Reading the interface of a minibinder and a response regulator

The target is a response regulator from Microvirga, or possibly one domain of it: MSDPSRPYDLRTVLVAEDDAIIGFDITDALEAAGYAILGPAGSCSDAFAWLENSPPDIAILDAMLQDGPCTELARELQNRAIPFIIYSGRSHKEFAAEFECTKWLEKPSAHEDLITALDQLLARHRDAAPAFPLSTVAAIR

The starting design is an 87-residue minibinder: SRYLEERIREVIDYLEDDDSRDELYIILRRIIGNPRRIRRLLRRLEEWYRERDDRRSRRRRRKHRRPRNERFVRELIRLLRDLADRR

Predicted starting complex, target first:
Amino acid sequence: MSDPSRPYDLRTVLVAEDDAIIGFDITDALEAAGYAILGPAGSCSDAFAWLENSPPDIAILDAMLQDGPCTELARELQNRAIPFIIYSGRSHKEFAAEFECTKWLEKPSAHEDLITALDQLLARHRDAAPAFPLSTVAAIR
Amino acid sequence: SRYLEERIREVIDYLEDDDSRDELYIILRRIIGNPRRIRRLLRRLEEWYRERDDRRSRRRRRKHRRPRNERFVRELIRLLRDLADRR
């Protein structure tokens, strides 16, 4: 998202978490670490709406949301090359069978571990594929 | 604090899922000492609850959907309002 009124290095995180208190705790910690938060979205439907309006730089997904598992949301993030963390307390086995997960952290984790994982994924993603120069030369868009 | 710890535990008892109780207790203990955090959480809970209530009012033909912890959220809002009013 390019908004000229925002700092250029502000990094946005989509948080998909259906527990309001856990979602608040995560967003409070991430804001203190300098992230801008999209959400928290308590359902896949709400998370998709955020994704359509303001694509994030990275996402944190609970494995299970109000309207079901985050499987389709995770696939859409992969299709858009948006990195994500699966932050889940239970049913890791079922969810792991759906993905080669980009990064998985078990609830509860220290906020520092969550922030470190976000920072590392963003750094790896930014370095791996400068899409514009190569995409423009090799492909039309 | 023993009084506040007991009030938090009473609210957490409305959770139907055991997996989150320890995590939520720790989080709530952290929040209740800070009036600005209490008010911020209240706003987010009321907004989140209102959004869910509007949608569910139209879709409430399936009453036996999974437990939603709506009572937990309602009781938590009551506790937070009480704490915010004392400050």

The site centers on a target helix bearing the nonpolar A20, I21, I22 and F24, followed by the acidic D25, D28 and E31. The binder starts with its second, third and fourth helices against this surface, offering hydrophobic side chains to the first group and arginines to the second. All structures and binding effects here are computed, and no binder has been made or tested.

Every change is in the binder, and each mutant is built on the running best and compared with it.

1. The first mutant combines I27N, L28M and R55Y. I27 rests on target I22 and D25, L28 touches target I21, and R55 forms a salt bridge with target D46. It scores below the starting design, with no reliable placement on the target. A polar asparagine may suit the contact with I22 poorly, though either other change could contribute.

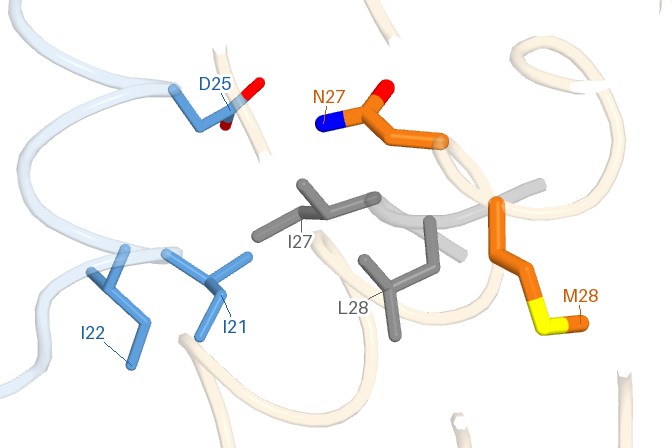
I27N and L28M are overlaid on the earlier pose near target I21, I22 and D25, with old side chains gray, new ones orange and target residues blue. Dashes in these pictures mark polar contacts in a single prediction; some don't hold up in repeat predictions, and the text doesn't count them.

2. D17N alters a loop residue with no lasting target contact, while L24R replaces a leucine lying against target I21 and I22. The pair is predicted to strengthen binding and becomes the running best. N17 still has no partner, but R24 lies along target I21 and D19 and forms a salt bridge with the latter. Arginine probably fits because its hydrocarbon stem covers nonpolar surface while its tip reaches an acid.

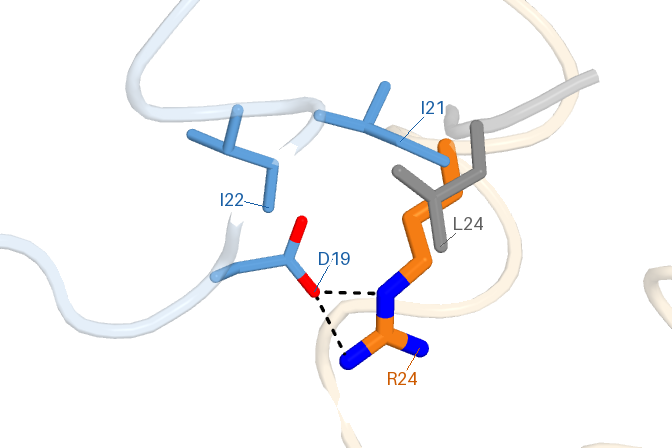
L24R is shown with target D19, I21 and I22.

3. D19A and S20T fall in the binder loop before the second helix, where D19 has no persistent partner and S20 grazes target I22. This mutant ranks lower and is dropped. Neither new residue holds on to the target, and so small a difference in contacts does not explain the result.

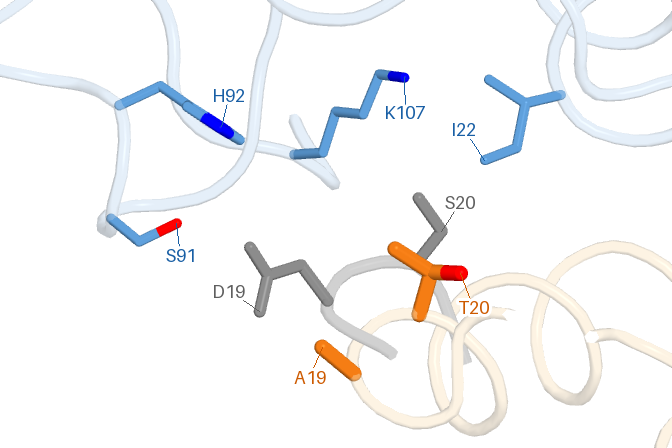
S20T and D19A appear beside target I22, S91, H92 and K107.

4. Next come R21Y, E23T and W48F. Binder R21 has no regular contact, E23 sits against target I22, K107 and P108 and hydrogen-bonds to Y87, and W48 touches target A20. Predicted binding is about unchanged, so the running best stays. T23 keeps only I22 and P108, while Y21 and F48 engage nothing consistently. The lost contacts may be dispensable, or their cost may be offset.

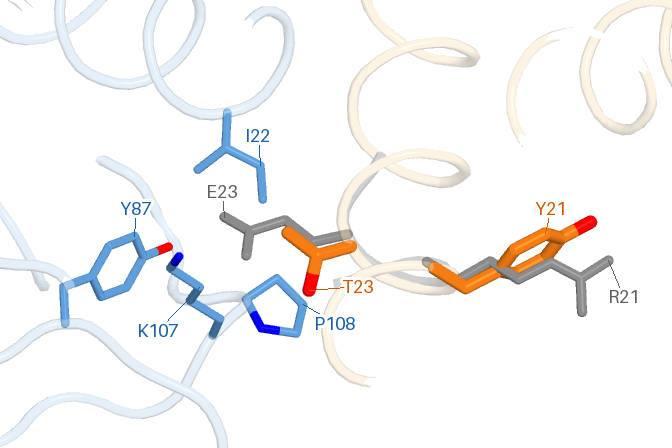
E23T and R21Y are drawn with target I22, Y87, K107 and P108.

5. R37I, R40K and L41A all lie in the third helix. Both arginines pair with target D28, and R40 and L41 lean on target F24. The mutant is expected to enhance affinity, and all three changes are kept. I37 brushes F24, A41 still touches it, and K40 lies against it while bridging to D28 and E31. Elsewhere, binder I31 gains target I21 as L28 loosens from it, and R44 hydrogen-bonds to target T27. Smaller side chains may let the helix settle better around F24, but their effects cannot be separated.

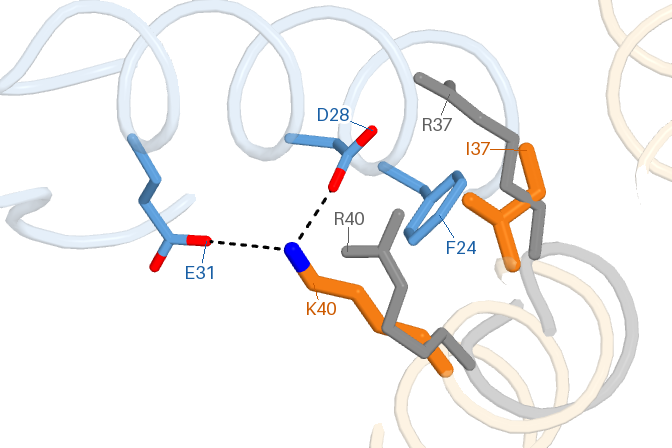
R40K and R37I are shown with target F24, D28 and E31.

6. I31V shortens a residue touching target I21 and F24, L45Q replaces a leucine on target A20, and R61Y alters a loop residue with no firm contact. The result scores far below the running best, and the model cannot place it with confidence. Thinning one hydrophobic contact while making another polar is a plausible cause.

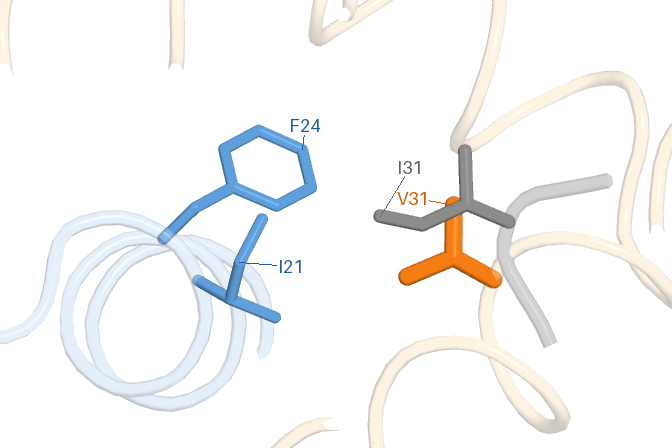
I31V appears with target I21 and F24.

7. In L28N and L45F, the outgoing leucines skim target I21 and rest on target A20, respectively. This pair is predicted to destabilize the complex greatly. No trustworthy pose emerges. Asparagine may be too polar beside I21, or phenylalanine too bulky against A20.

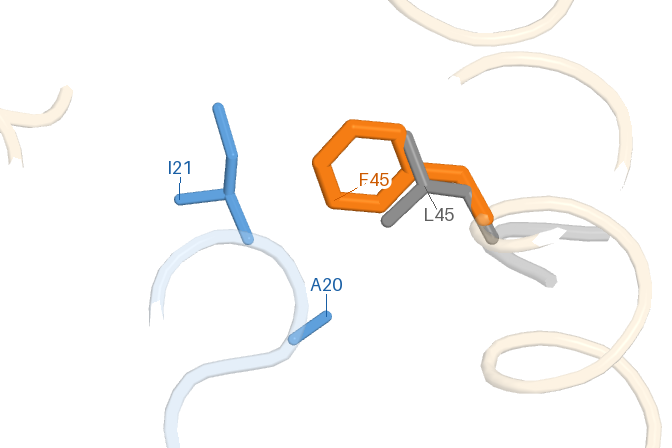
L45F is overlaid on the earlier pose near target A20 and I21.

8. This mutant carries D19E, I27R and A41S. Binder D19 now hydrogen-bonds to target S91, I27 spans target I21, I22 and D25, and A41 meets target F24. It ranks much lower, and its position on the target is uncertain. Although arginine could in principle pair with D25, putting a charge between two target isoleucines may be costly, as may a hydroxyl against F24.

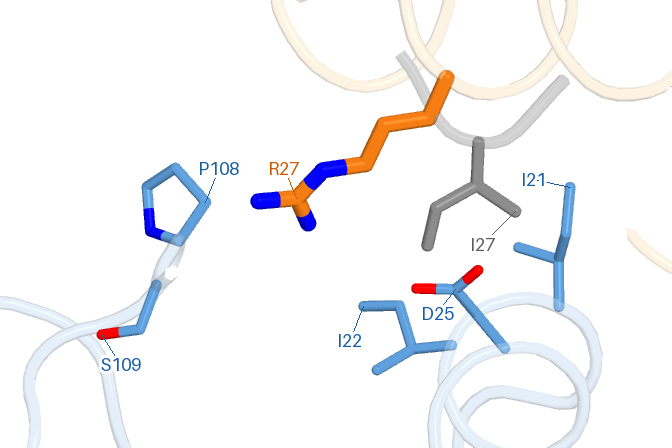
I27R is overlaid on the earlier pose with target I21, I22, D25, P108 and S109.

9. E6R, E23I and W48F replace a glutamate with no target partner, the glutamate bonded to target Y87, and the tryptophan on target A20. Affinity is expected to fall. I23 retains target I22, K107 and P108 but loses the hydrogen bond, F48 touches A20, and R6 remains uninvolved. Since mutant 4 tolerated both W48F and the loss of that bond, the contacts offer no clear cause.

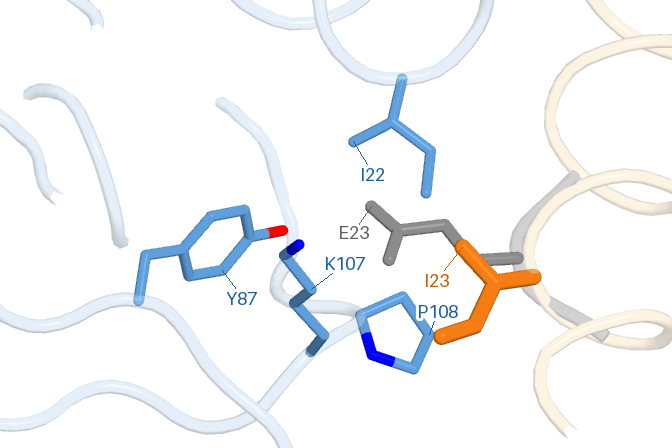
E23I is shown with target I22, Y87, K107 and P108.

10. I27A, L28E and A41I change two binder residues at target I21 and one at target F24. The combination is predicted to weaken binding sharply, and no dependable pose is found. Alanine would leave much of the target's I21 and I22 uncovered, and glutamate adds negative charge near an acidic surface. The branched isoleucine may also fit poorly against F24.

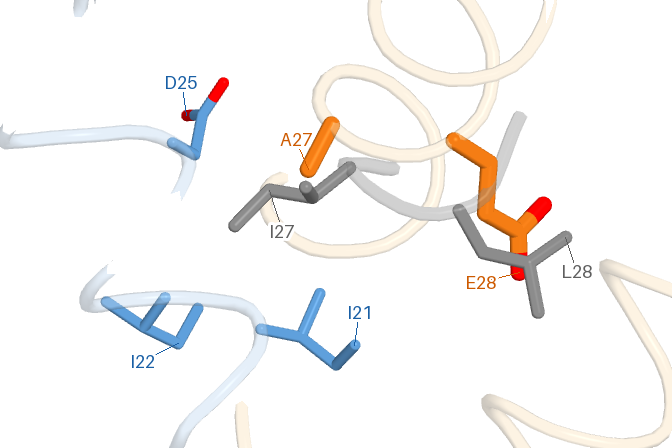
I27A and L28E are drawn with target I21, I22 and D25.

11. E23T again removes the partner of target Y87, this time with R68E, at a loop position lacking stable contacts, and F72L, which sits on target I21. The mutant scores level with the running best and is not adopted. T23 holds target I22 and P108, L72 keeps I21, and E68 finds no partner. Binder D19 loses target S91, and I31 loses I21. Leucine appears able to stand in for phenylalanine here.

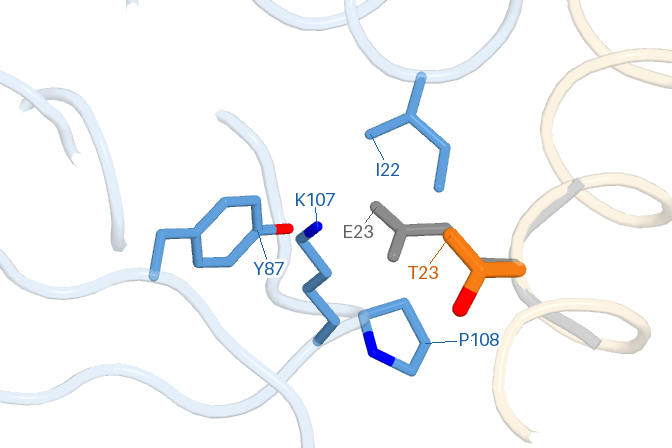
E23T appears with target I22, Y87, K107 and P108.

12. D19E, E23T and R44K affect three hydrogen-bonding residues. Binder D19 bonds to target S91 and E23 to target Y87, while R44 bonds to target T27, lies on F24 and pairs with E31. The mutant scores above the running best and takes its place. E19 keeps S91 and adds target G89, T23 touches I22 and P108, and K44 retains only F24. Both earlier mutants with E23T were neutral, which points tentatively to glutamate's longer reach or to the lysine.

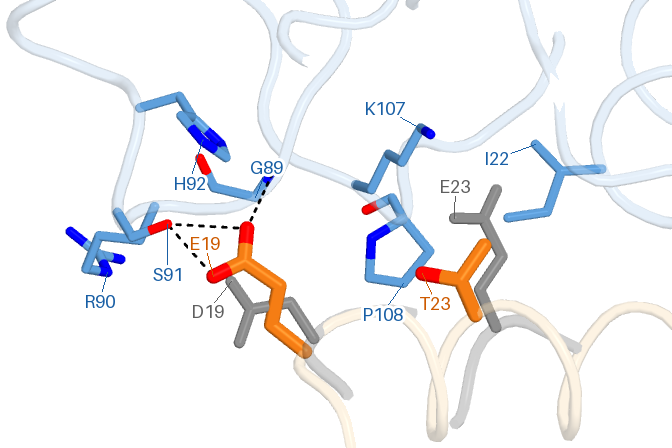
E23T and D19E are shown with target I22, G89, S91, K107 and P108.

13. I27M replaces the isoleucine across target I21, I22 and D25, and I37V trims a residue at the edge of target F24 and D28. A large drop in affinity is predicted. V37 touches F24, but M27 and binder I31 both lose I21. New contacts from L28 to I21 and from K44 to target E31 apparently fail to compensate. Unbranched methionine may fill this spot less well.

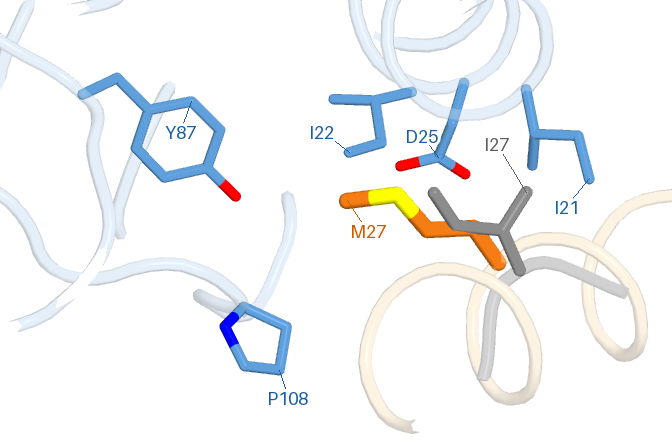
I27M is drawn with target I21, I22, D25, Y87 and P108.

14. N17D restores an aspartate at a position without target contacts, while A41K and W48F replace residues on target F24 and A20. This mutant ranks far lower. The binder shifts: K41 and K44 pair with target D28, and F48 moves onto target F24, T27 and P40. Binder I31 loses both I21 and F24, and K40 leaves F24. The added salt bridges seem a poor trade for that packing.

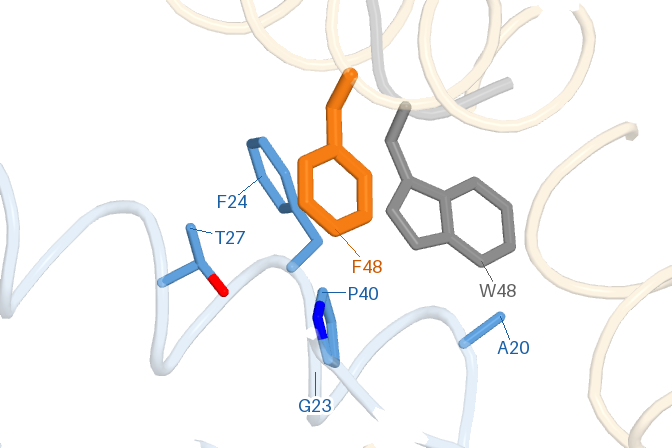
W48F is shown with target A20, G23, F24, T27 and P40, with the old binder overlaid on the new pose.

15. I27M returns at target I21, I22 and D25, now with R68Q, whose arginine lightly touches target D18 and D19. The complex is predicted to be much less stable. Q68 has no lasting contact, and M27 trades I21 for target Y87. Binder R24 and I31 also lose I21, although L28 gains it and new polar contacts form elsewhere. The resemblance to mutant 13 implicates methionine and poorer coverage of I21.

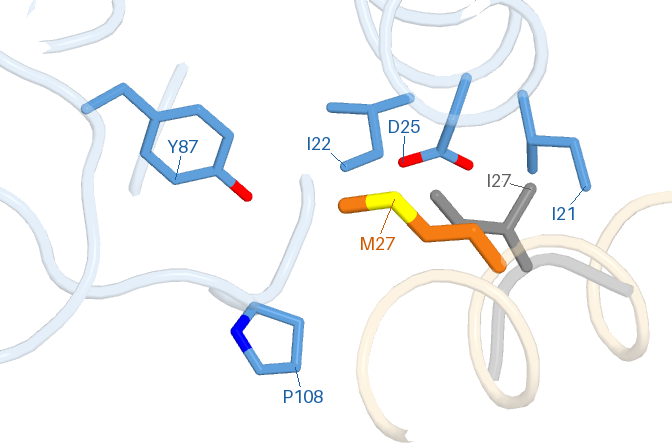
I27M appears with target I21, I22, D25, Y87 and P108.

16. A41I and L45I introduce branching near the backbone at residues facing target F24 and A20, and N69K replaces an asparagine hydrogen-bonded to target D19. The mutant scores well below the running best. Both isoleucines keep their partners, K69 bonds to the backbone of target D18, and L28 gains target I21. However, binder I31 loses I21 and F24, and R30 loses target H111. The new shapes may prop the binder away from its central contacts.

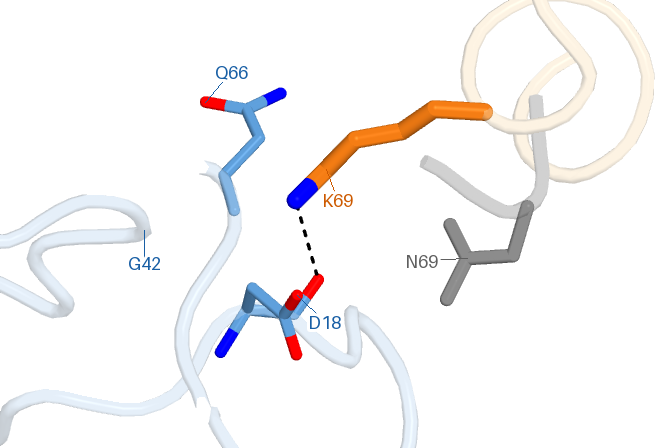
N69K is shown with target D18, G42 and Q66, with the old binder overlaid on the new pose.

17. T23Q lengthens the residue on target I22 and P108, and R65S shortens a loop residue that just reaches target Q66. Together they are predicted to stabilize the complex, giving a new running best. Q23 keeps its packing and restores the hydrogen bond to target Y87. S65 nestles against target G42 and hydrogen-bonds to D46, probably because its small size lets the loop approach. Among other shifts, K44 takes over target E31 from K40, W48 leaves target A20, and binder E16 comes near the like-charged target D19. Either change could account for the gain.

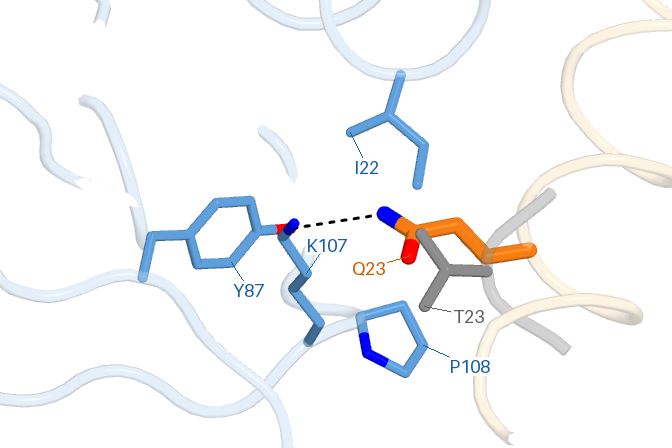
T23Q is drawn with target I22, Y87, K107 and P108.

18. R30M, W48D and K63V follow. R30 pairs with target D25 and D28, W48 now covers target G23, F24, T27 and P40, and K63 has no regular partner. Predicted binding weakens severely, with no credible pose. Methionine cannot form the salt bridges, and aspartate puts a small charged group where a broad ring lay, so both are likely contributors.

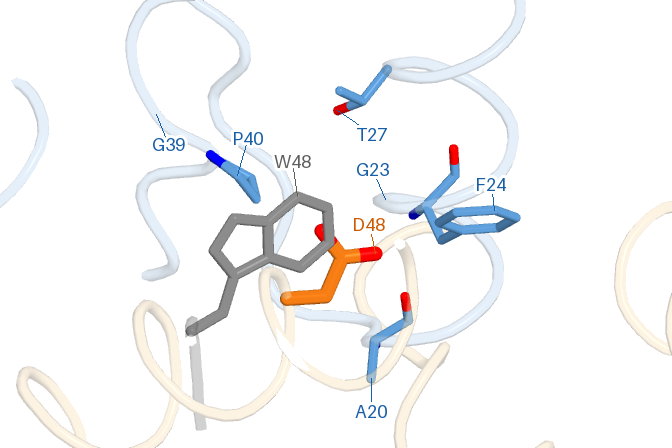
W48D is overlaid on the earlier pose with target A20, G23, F24, T27, G39 and P40.

19. R30Q and K40N neutralize two partners of target D28, which also contact target D25 and F24, respectively, while L45G removes the side chain on target A20. The mutant is expected to reduce affinity substantially and cannot be placed reliably. Lost charge pairing, lost packing and glycine's tendency to loosen a helix could all play a part.

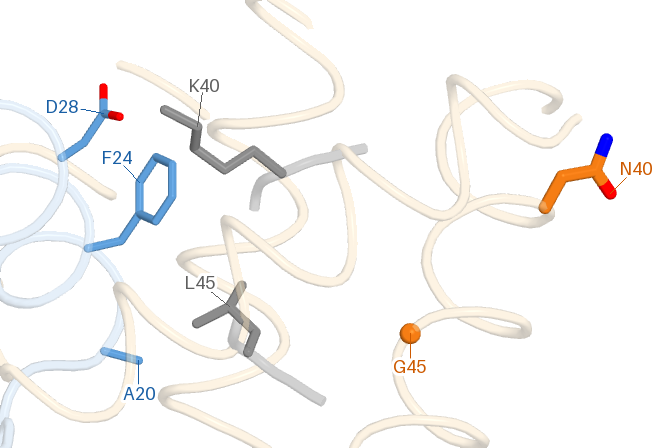
K40N and L45G are overlaid on the earlier pose near target A20, F24 and D28.

The best design overall is mutant 17, which ranks far above the start and has a confidently modelled interface. It carries D17N, D19E, E23Q, L24R, R37I, R40K, L41A, R44K and R65S: SRYLEERIREVIDYLENDESRDQRYIILRRIIGNPRIIRKALRKLEEWYRERDDRRSRRRRRKHSRPRNERFVRELIRLLRDLADRR

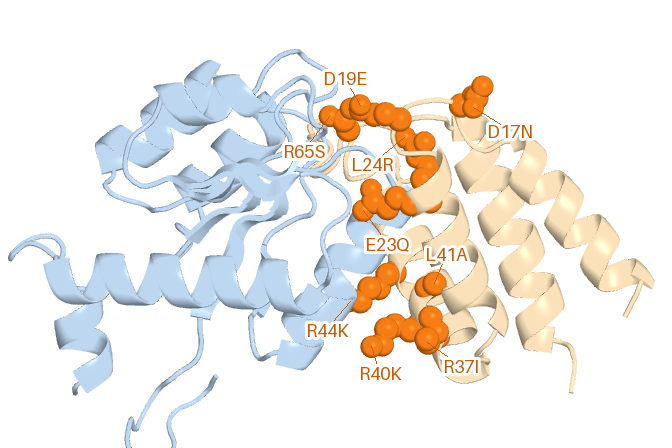
The final complex shows the target in pale blue and the binder in pale orange, with side chains that differ from the start as orange spheres.

For this target, the predictions favor close hydrophobic coverage of A20, I21, I22 and F24. Binder I27 and I31 appear central, supported by L28 and F72 on target I21, L45 on target A20, and I37 and A41 on target F24. Position 48 suits an aromatic ring, and position 72 appears to accept leucine.

Around this patch, the predictions favor long, positive side chains: binder R24 for target D19, R30 for D25 and D28, K40 for D28, and K44 for E31. At the rim, the favored design uses glutamine at 23 to reach target Y87, glutamate at 19 against target G89, and a small serine at 65 beside target D46.

The predictions argue against replacing binder I27 or L45, making L28 polar, exchanging A41 for serine, isoleucine or lysine, or neutralizing R30. These changes were all made in combination, so their individual costs are uncertain. The recurring pattern is that new polar contacts do not rescue a mutant whose packing on target I21 and F24 has been disturbed.